# Antibody variants against a bacterial DUF433 protein

An aspartate next to a proline, in a loop flanked by glutamates, marked the site on a bacterial DUF433 domain-containing protein where this antibody Fv was modelled to sit. Every structure and every shift in binding described here came from computation, and none from experiment.

Target sequence: MSDLLGRITINPKQCGGRPCIRGMRIRVSDVLDLFAAGLSAEQILEEMPDLEADDLKAALVYASRKLNHPVLVA

Starting Fv: VH: QVQLVQSGAEVKKPGASVKVSCKASGYTFTNLAIHWVRQAPGQGLEWMGYINPYSGKTKYAQNFQDRVTMTRDTSISTAYMELSRLRSDDTAVYYCARKLDRFRSMAAGYWGQGTTVTVSS VL: DIVMSQSPSSLSASVGDRVTITCKSSQSIYLNAFGQRQLAWYQQKPGKSPKLLIYWVSNRASGVPDRFSGSGSGTDFTLTISSLQPEDFATYYCQQSYGTYTFGQGTKLEIK

Modelled complex:
């Protein structure tokens, strides 16, 4: 678990600088969209052999941390 | 450019094993699964399995499950397919393949040149 | 396990002809979470590796002439070549790619 966020890459020359999985053309938001479409982690990994279980966890942890800030003026 | 370059032709006797290599270049080797597909003379394409080069996780087609081993060496960006207990009907061209660059497409956009394996007495 | 069945197994045609090849799956090929069906078509010439023609039922791969088109849904899919050229004589395979690869048995297209 301690190295999960190391799986998230941000490269201005790739994915338009958006957070991606391990330098791949798979964005953190793509992983979130798969979950939102109702797929389980197991179904995602079966459909996409390129992904690892820890990639999915890393995407979720990254997204959680990006949202974990006060929204005091909304 | 993405390239998949396979090892040369092999001639084997029944009961032997063969190990075919597939060297990848032009992309980050560990990012994308390598599939293996074979084609017997005059026959169609038959999927054998894949390896995820990052973890080494494999999935094999059911009819190869007990005879195939897929491995990789990430230091030289090379995937391997080993088929054991060869029979004459294993005579085929063996291909490695990788999916198209588009994230959501799983179609095999890149193919090795093929490795001819002949199994004869 | 899903089975992909192509028809015809072979056909003869002349340059300039319109050709249609059919692929039928034993189970419905569903829309994935992104609204796409993982159905592809490949061309293979003797002694050569397969070449991707069509992915997502109807999207042409880079460099594929617009005379090649794909369509279909559910269990029934077609590849159409609108005006056959001499370089189009080859074997054609459909494929479903849901984590694993499942190929049709192939359709051999020969010159008449």
């Amino acid at each position: 678990m301690s190295d999960l966020l190391g799986r998230i890459t941000i490269n201005p020359k790739q994915c338009g600088g958006r957070p991606c999985i391990r330098g791949m053309r798979i964005r953190v938001s793509d992983v979130l969209d798969l979950f939102a479409a109702g797929l389980s982690a197991e179904q995602i990994l079966e459909e996409m052999p390129d992904l690892e279980a820890d990639d999915l966890k890393a995407a979720l942890v990254y997204a959680s941390r990006k949202l974990n800030h006060p929204v005091l003026v909304a | 450019q993405v390239q998949l370059v396979q090892s040369g032709a092999e001639v084997k006797k029944p009961g032997a094993s063969v190990k075919v290599s597939c060297k990848a270049s032009g992309y980050t080797f560990t990012n994308l699964a390598i599939h293996w597909v074979r084609q017997a003379p005059g026959q169609g394409l038959e999927w054998m399995g894949y390896i995820n080069p990052y973890s080494g996780k494999t999935k094999y087609a059911q009819n190869f499950q007990d005879r195939v081993t897929m491995t990789r060496d990430t230091s030289i960006s090379t995937a391997y397919m080993e088929l054991s207990r060869l029979r004459s009907d294993d005579t085929a061209v063996y291909y490695c393949a990788r999916k198209l660059d588009r994230f959501r497409s799983m179609a095999a956009g890149y193919w090795g040149q093929g490795t001819t394996v002949t199994v004869s007495s | 396990d899903i089975v992909m069945s192509q028809s015809p197994s072979s056909l003869s045609a002349s340059v300039g002809d319109r050709v249609t090849i059919t692929c039928k799956s034993s189970q419905s090929i569903y829309l994935n979470a992104f609204g796409q069906r993982q159905l592809a078509w490949y061309q293979q010439k003797p002694g050569k590796s397969p070449k991707l023609l069509i992915y997502w039922v109807s999207n042409r791969a880079s460099g594929v002439p617009d005379r090649f088109s794909g369509s279909g849904s559910g269990t029934d899919f077609t590849l159409t070549i609108s005006s056959l050229q001499p370089e189009d004589f080859a074997t054609y395979y459909c494929q479903q790619s849901y984590g694993t690869y499942t190929f049709g048995q192939g359709t051999k297209l020969e010159i008449k």

Antibody residues are labelled heavy or light and numbered sequentially along each chain. Each design was built on the best design so far and compared with it.

## Design 1

Heavy N31->L + heavy L32->F + light G99->F had a negative predicted effect. In CDR-H1, heavy N31 had rested on target M24 and heavy L32 on the loop aspartate, target D50, while light G99 in CDR-L3 had grazed target E46, E47 and P49. The variant could not be placed reliably, so its contacts offered no explanation.

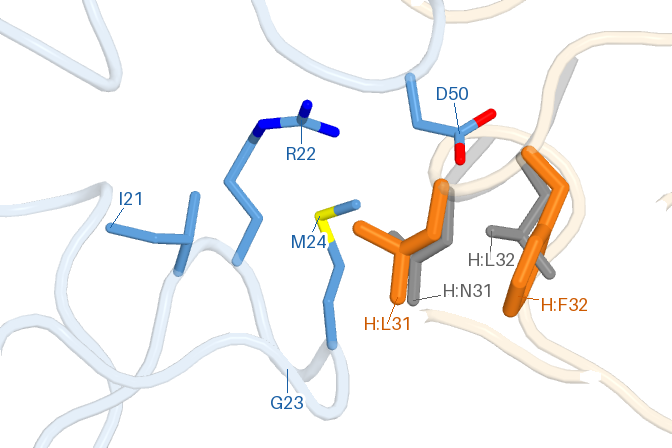
Heavy N31->L + L32->F, overlaid on the earlier pose near target R22, M24 and D50, with old side chains gray, new ones orange and target residues blue. These views use one predicted model apiece and draw its polar contacts as dashes; the discussion ignores those that don't recur across predictions.

## Design 2

The predicted effect of heavy L32->F + K57->R + M106->N was strongly positive. Heavy K57 in CDR-H2 had made no lasting contact, whereas arginine formed a salt bridge with target E52 and hydrogen bonds to the backbone of target P49 and L51. In CDR-H3, heavy N106 traded packing on target M48 for a hydrogen bond to the backbone of target E47. Heavy F32 only brushed target D50, so the new polar contacts seemed the likelier source of the gain. All three swaps were carried forward.

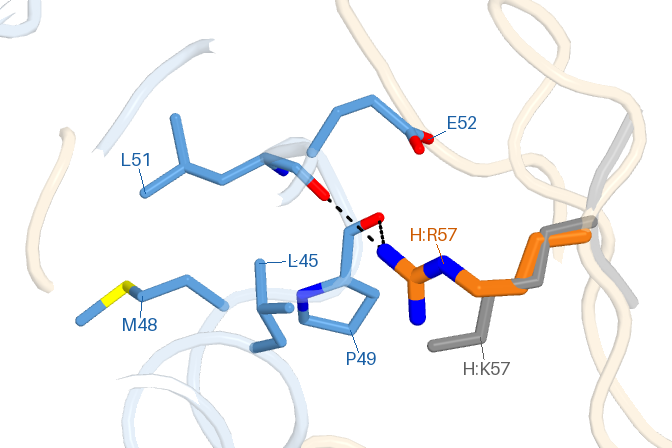
Heavy K57->R beside target P49, L51 and E52.

## Design 3

Heavy R57->I, on its own, gave a large negative predicted effect. No dependable pose emerged, but isoleucine's side chain can supply neither the charge that paired with target E52 nor donors for the nearby backbone. This suggested that the arginine was an anchor.

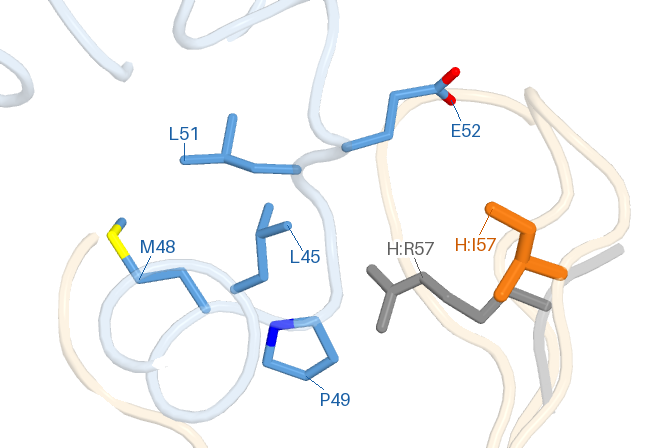
Heavy R57->I with target L45, P49, L51 and E52.

## Design 4

For heavy F32->K + R57->V, the prediction was strongly negative. Heavy K32 touched target D50 as faintly as phenylalanine had, while heavy V57 kept none of arginine's contacts. Heavy A33 also came off target P49, and heavy N52 lost its hydrogen bond to target E52. Removing the arginine probably accounted for much of the decline.

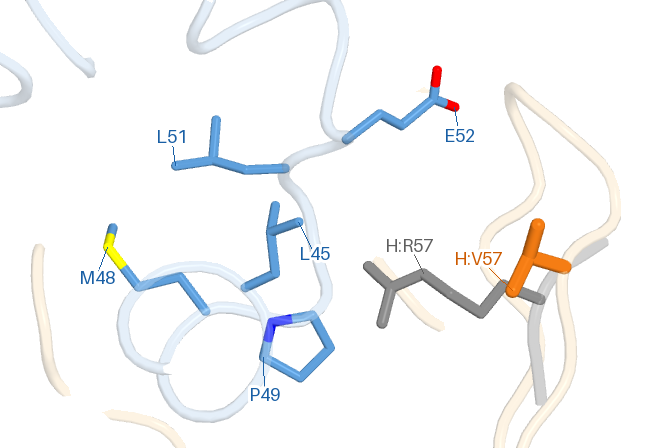
Heavy R57->V near target P49, L51 and E52.

## Design 5

Heavy Y50->F + R104->P had a positive predicted effect. Heavy F50 in CDR-H2 lay against target P49, as tyrosine had. In CDR-H3, heavy P104 gave up a salt bridge with target D30 and only skimmed target M48, but salt bridges appeared between heavy K99 and target D50 and between heavy D101 and target R25. Proline restricts the backbone and may have shaped the loop to favor these pairs, although neither swap was tested alone. Both were kept.

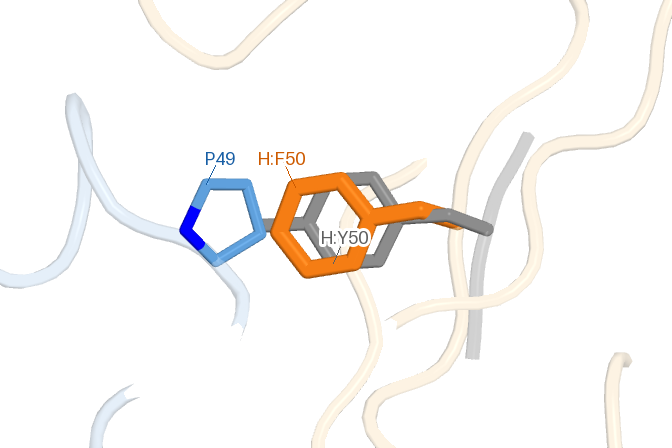
Heavy Y50->F next to target P49.

## Design 6

Heavy N106->I + light Y30->N + light R37->N came out strongly negative in the prediction. Heavy I106, lacking an amide, lost the hydrogen bond to the backbone of target E47. In CDR-L1, light N30 dropped tyrosine's bond to the same glutamate, while light position 37 had no stable contact before or after. A looser hold on target E47 was a plausible cause.

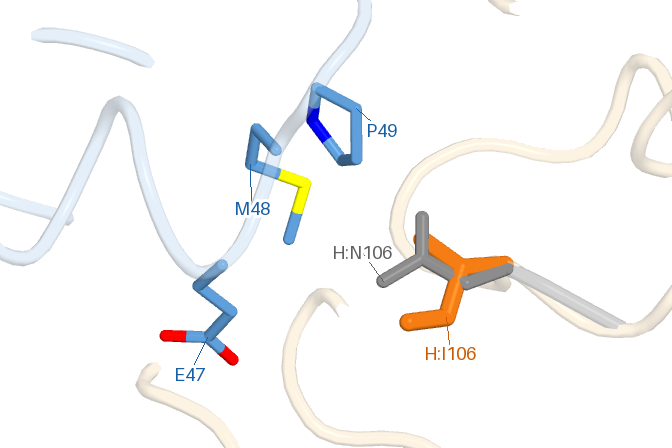
Heavy N106->I beside target E47, M48 and P49.

## Design 7

With heavy D101->S + F103->G + P104->V, the predicted effect was large and negative. Serine lost the salt bridge to target R25, and glycine removed the ring that had covered target I26, D30 and M48. Heavy V104 did lean on target M48, but the salt bridges from heavy R57 and K99 disappeared too. Adding glycine while removing proline may have left CDR-H3 too flexible.

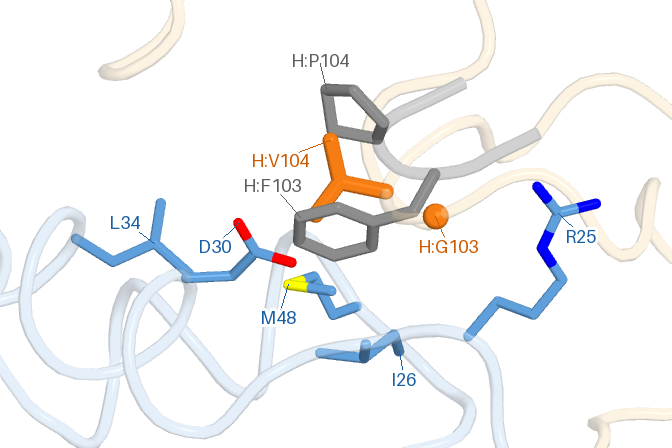
Heavy F103->G + P104->V among target R25, I26, D30 and M48.

## Design 8

Heavy A33->M + N106->Y produced a strongly negative predicted effect. Heavy M33 in CDR-H1 pressed on target P49 and D50 but lost alanine's backbone hydrogen bond to the aspartate. Heavy Y106 left the backbone of target E47 to lie along target M48, P49 and D50, hydrogen bonding to the last. Heavy K99 stopped packing against target D50, hinting that two larger side chains together crowded this loop.

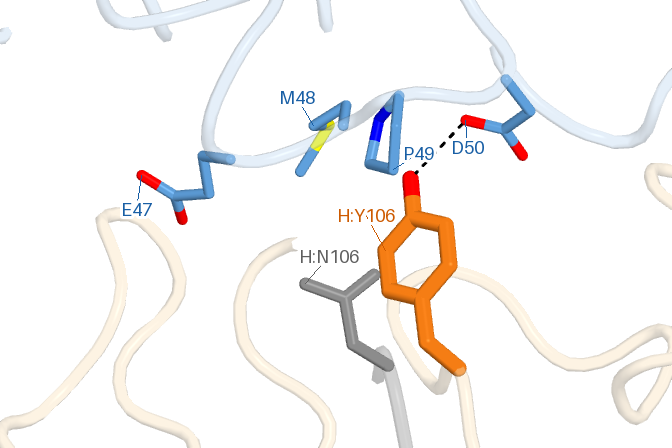
Heavy N106->Y alongside target E47, M48, P49 and D50.

## Design 9

The prediction for heavy N31->L + R57->K + K99->R was sharply negative. Heavy L31 rested against target R22 and M24, and heavy R99 preserved the salt bridge to target D50. Heavy K57, however, held nothing steadily. Charge alone was probably insufficient there, since lysine's single amine cannot span several acceptors as arginine's broad guanidinium can.

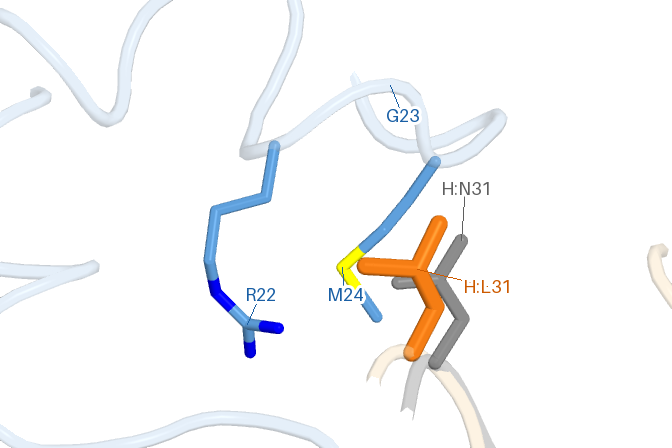
Heavy N31->L near target R22, G23 and M24.

## Design 10

Heavy F50->Y + heavy D101->R + light G99->V had a large negative predicted effect. Heavy Y50 stayed on target P49, and light V99 reached target E46. Heavy R101 put a positive charge beside target R25, where aspartate had formed a salt bridge. That repulsion was the most obvious suspect, though it was not isolated.

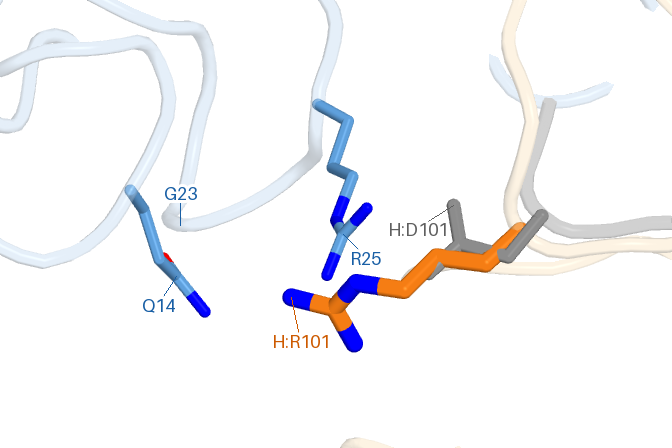
Heavy D101->R with target Q14, G23 and R25.

## Design 11

Heavy F50->Y + light Y30->S + light Y98->S was predicted to be roughly neutral, and the swaps were not kept. Either ring at heavy position 50 sat on target P49. Light S30 lost the hydrogen bond to target E47, but light S98 in CDR-L3 made one in place of tyrosine's packing, and heavy K59 gained a salt bridge with target E46. The gains and losses may have cancelled.

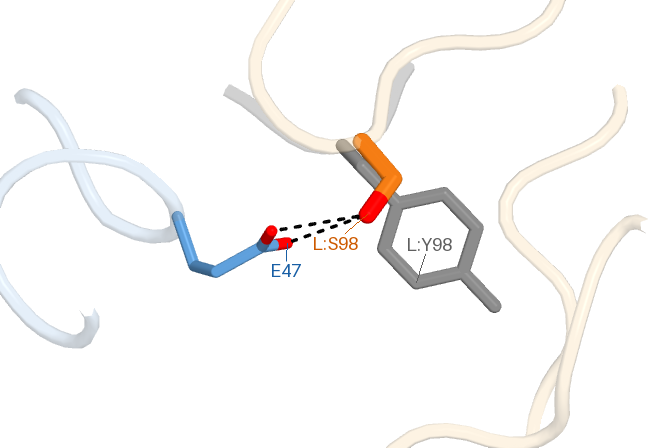
Light Y98->S next to target E47.

## Design 12

The single swap heavy N31->D had a negative predicted effect. Aspartate stayed against target M24 and added a salt bridge with target R22, so the contacts did not explain the result. One possibility was that stripping water from the charged group cost more than the new pair returned.

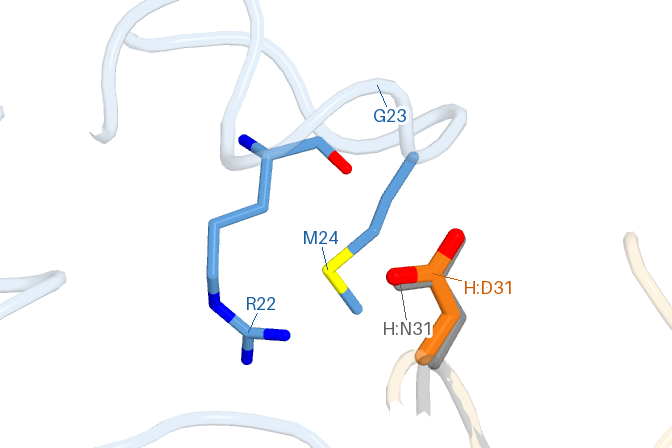
Heavy N31->D beside target R22, G23 and M24.

## Design 13

For heavy K99->R alone, the predicted effect was positive, making this the best design so far. Both side chains packed against target D50 from CDR-H3 and formed a salt bridge with it. Arginine may have fitted better because its flat guanidinium can engage both carboxylate oxygens. The result also pointed to the other two swaps as the trouble in design 9.

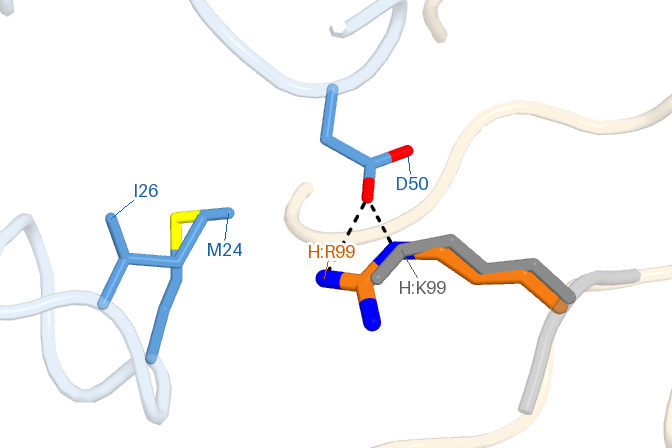
Heavy K99->R with target M24, I26 and D50.

## Design 14

Heavy F103->Y was strongly negative in its predicted effect. The ring remained on target I26 and M48 but left target D30, while heavy D101 lost its hold on target R25 and light F34 came away from target D33. The added hydroxyl apparently fitted poorly in this partly nonpolar patch and disturbed its neighbors.

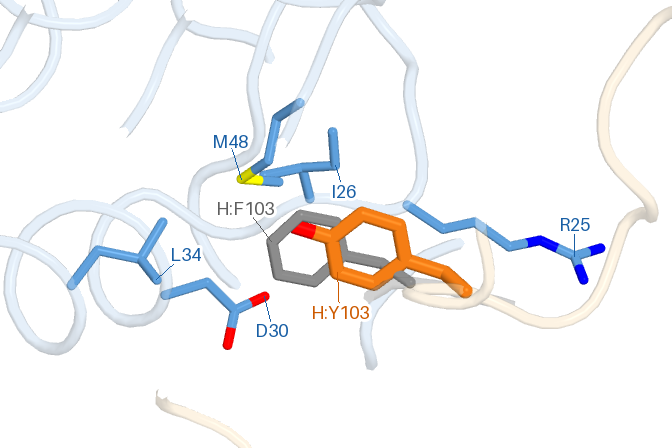
Heavy F103->Y among target R25, I26, D30, L34 and M48.

## Design 15

Heavy N31->H + R99->Y + N106->Y left predicted binding about unchanged and was not carried forward. Heavy H31 kept a hydrogen bond to the backbone of target R22 and lay on target G23 and M24. Both tyrosines hydrogen bonded to target D50, with heavy Y99 also resting on target R25 and heavy Y106 on target M48 and P49. These contacts seemed to offset the loss of the heavy R99 salt bridge and of the backbone hydrogen bonds involving heavy A33 and N106. Tolerance of heavy Y106 here cast suspicion on the methionine in design 8.

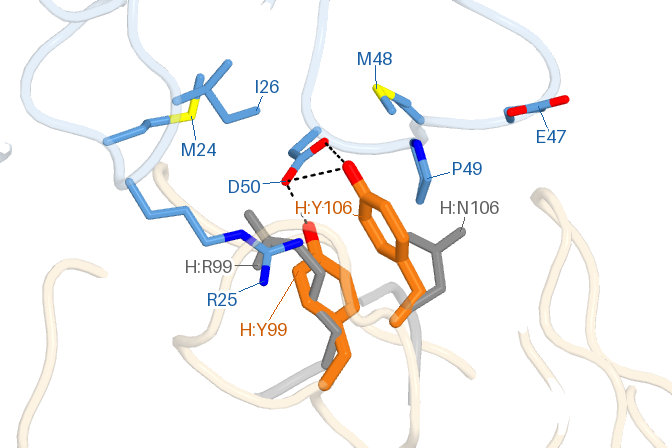
Heavy R99->Y + N106->Y around target R25, M48, P49 and D50.

## Design 16

Heavy N31->H + R99->L + D101->E led to a large negative predicted effect. Histidine behaved as in design 15, and heavy E101 retained the salt bridge to target R25. Heavy L99 scarcely reached target P49 and D50, and light Y30 lost its bond to target E47. Unlike tyrosine, leucine offered the target aspartate no polar partner, which may have been the main cost.

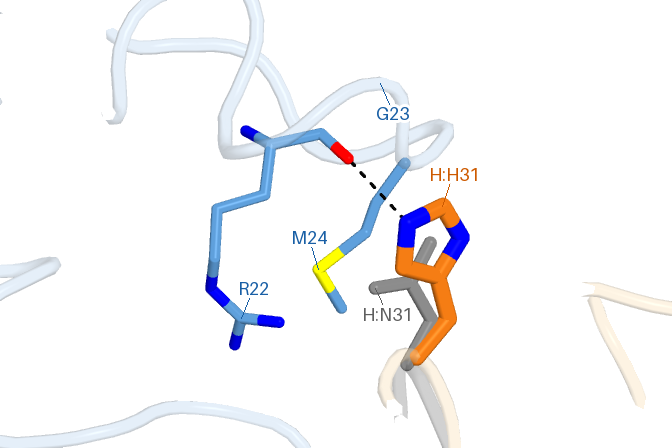
Heavy N31->H near target R22, G23 and M24.

## Design 17

The predicted effect of heavy R99->I + D101->M + F103->I was strongly negative. Heavy I99 let go of target D50, heavy M101 lay on target P49 instead of pairing with target R25, and heavy I103 made only glancing contacts. The pose shifted, and heavy R57 lost its salt bridge to target E52. Losing two charges and a ring together probably left CDR-H3 unable to hold its place.

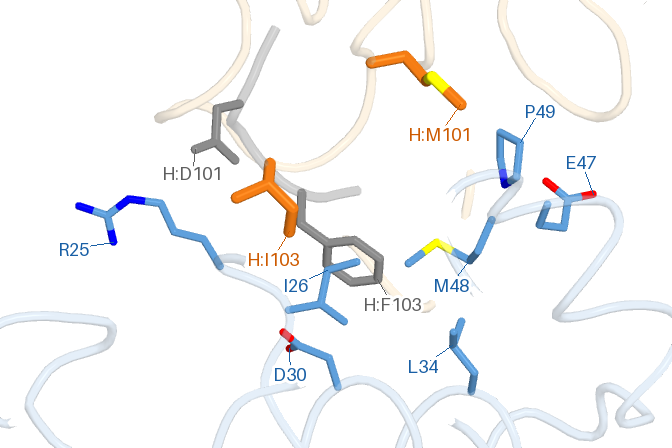
Heavy D101->M + F103->I with target R25, I26, D30, M48 and P49.

## The best design and what the target wants

Design 13 ranked best overall, with predicted binding far better than that of the starting Fv. It carried heavy L32->F + Y50->F + K57->R + K99->R + R104->P + M106->N, and its interface was modelled with confidence.

Final Fv: VH: QVQLVQSGAEVKKPGASVKVSCKASGYTFTNFAIHWVRQAPGQGLEWMGFINPYSGRTKYAQNFQDRVTMTRDTSISTAYMELSRLRSDDTAVYYCARRLDRFPSNAAGYWGQGTTVTVSS VL: DIVMSQSPSSLSASVGDRVTITCKSSQSIYLNAFGQRQLAWYQQKPGKSPKLLIYWVSNRASGVPDRFSGSGSGTDFTLTISSLQPEDFATYYCQQSYGTYTFGQGTKLEIK

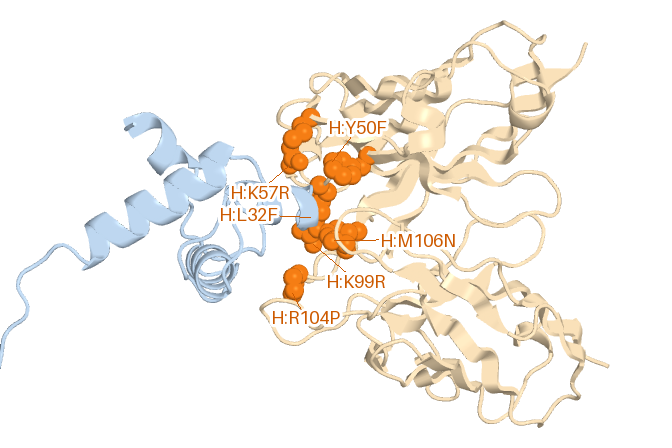
The whole final complex, with the target pale blue, the binder pale orange and side chains that differ from the start as orange spheres.

The predictions favored a binder that met the target's acidic loop with arginines: heavy R57 for target E52 and the adjacent backbone, and heavy R99 for target D50. They also favored phenylalanine at heavy position 103, over target I26, D30 and M48. Single swaps supported all three preferences, as well as neutral asparagine over aspartate at heavy position 31.

Less directly, combined swaps favored an acid at heavy position 101 facing target R25, a small heavy A33 and an aromatic heavy position 50 against target P49, proline at heavy position 104, and a hydrogen bond donor at heavy position 106. In the light chain, F34 covered the target helix at D30, D33 and L34, and the hydrogen bond to target E47 could apparently come from either CDR-L1 or CDR-L3.

The predictions argued against lysine or a branched hydrocarbon at heavy position 57, aliphatic residues at heavy position 99, a positive charge facing target R25, and either removing the ring of heavy F103 or adding a hydroxyl to it.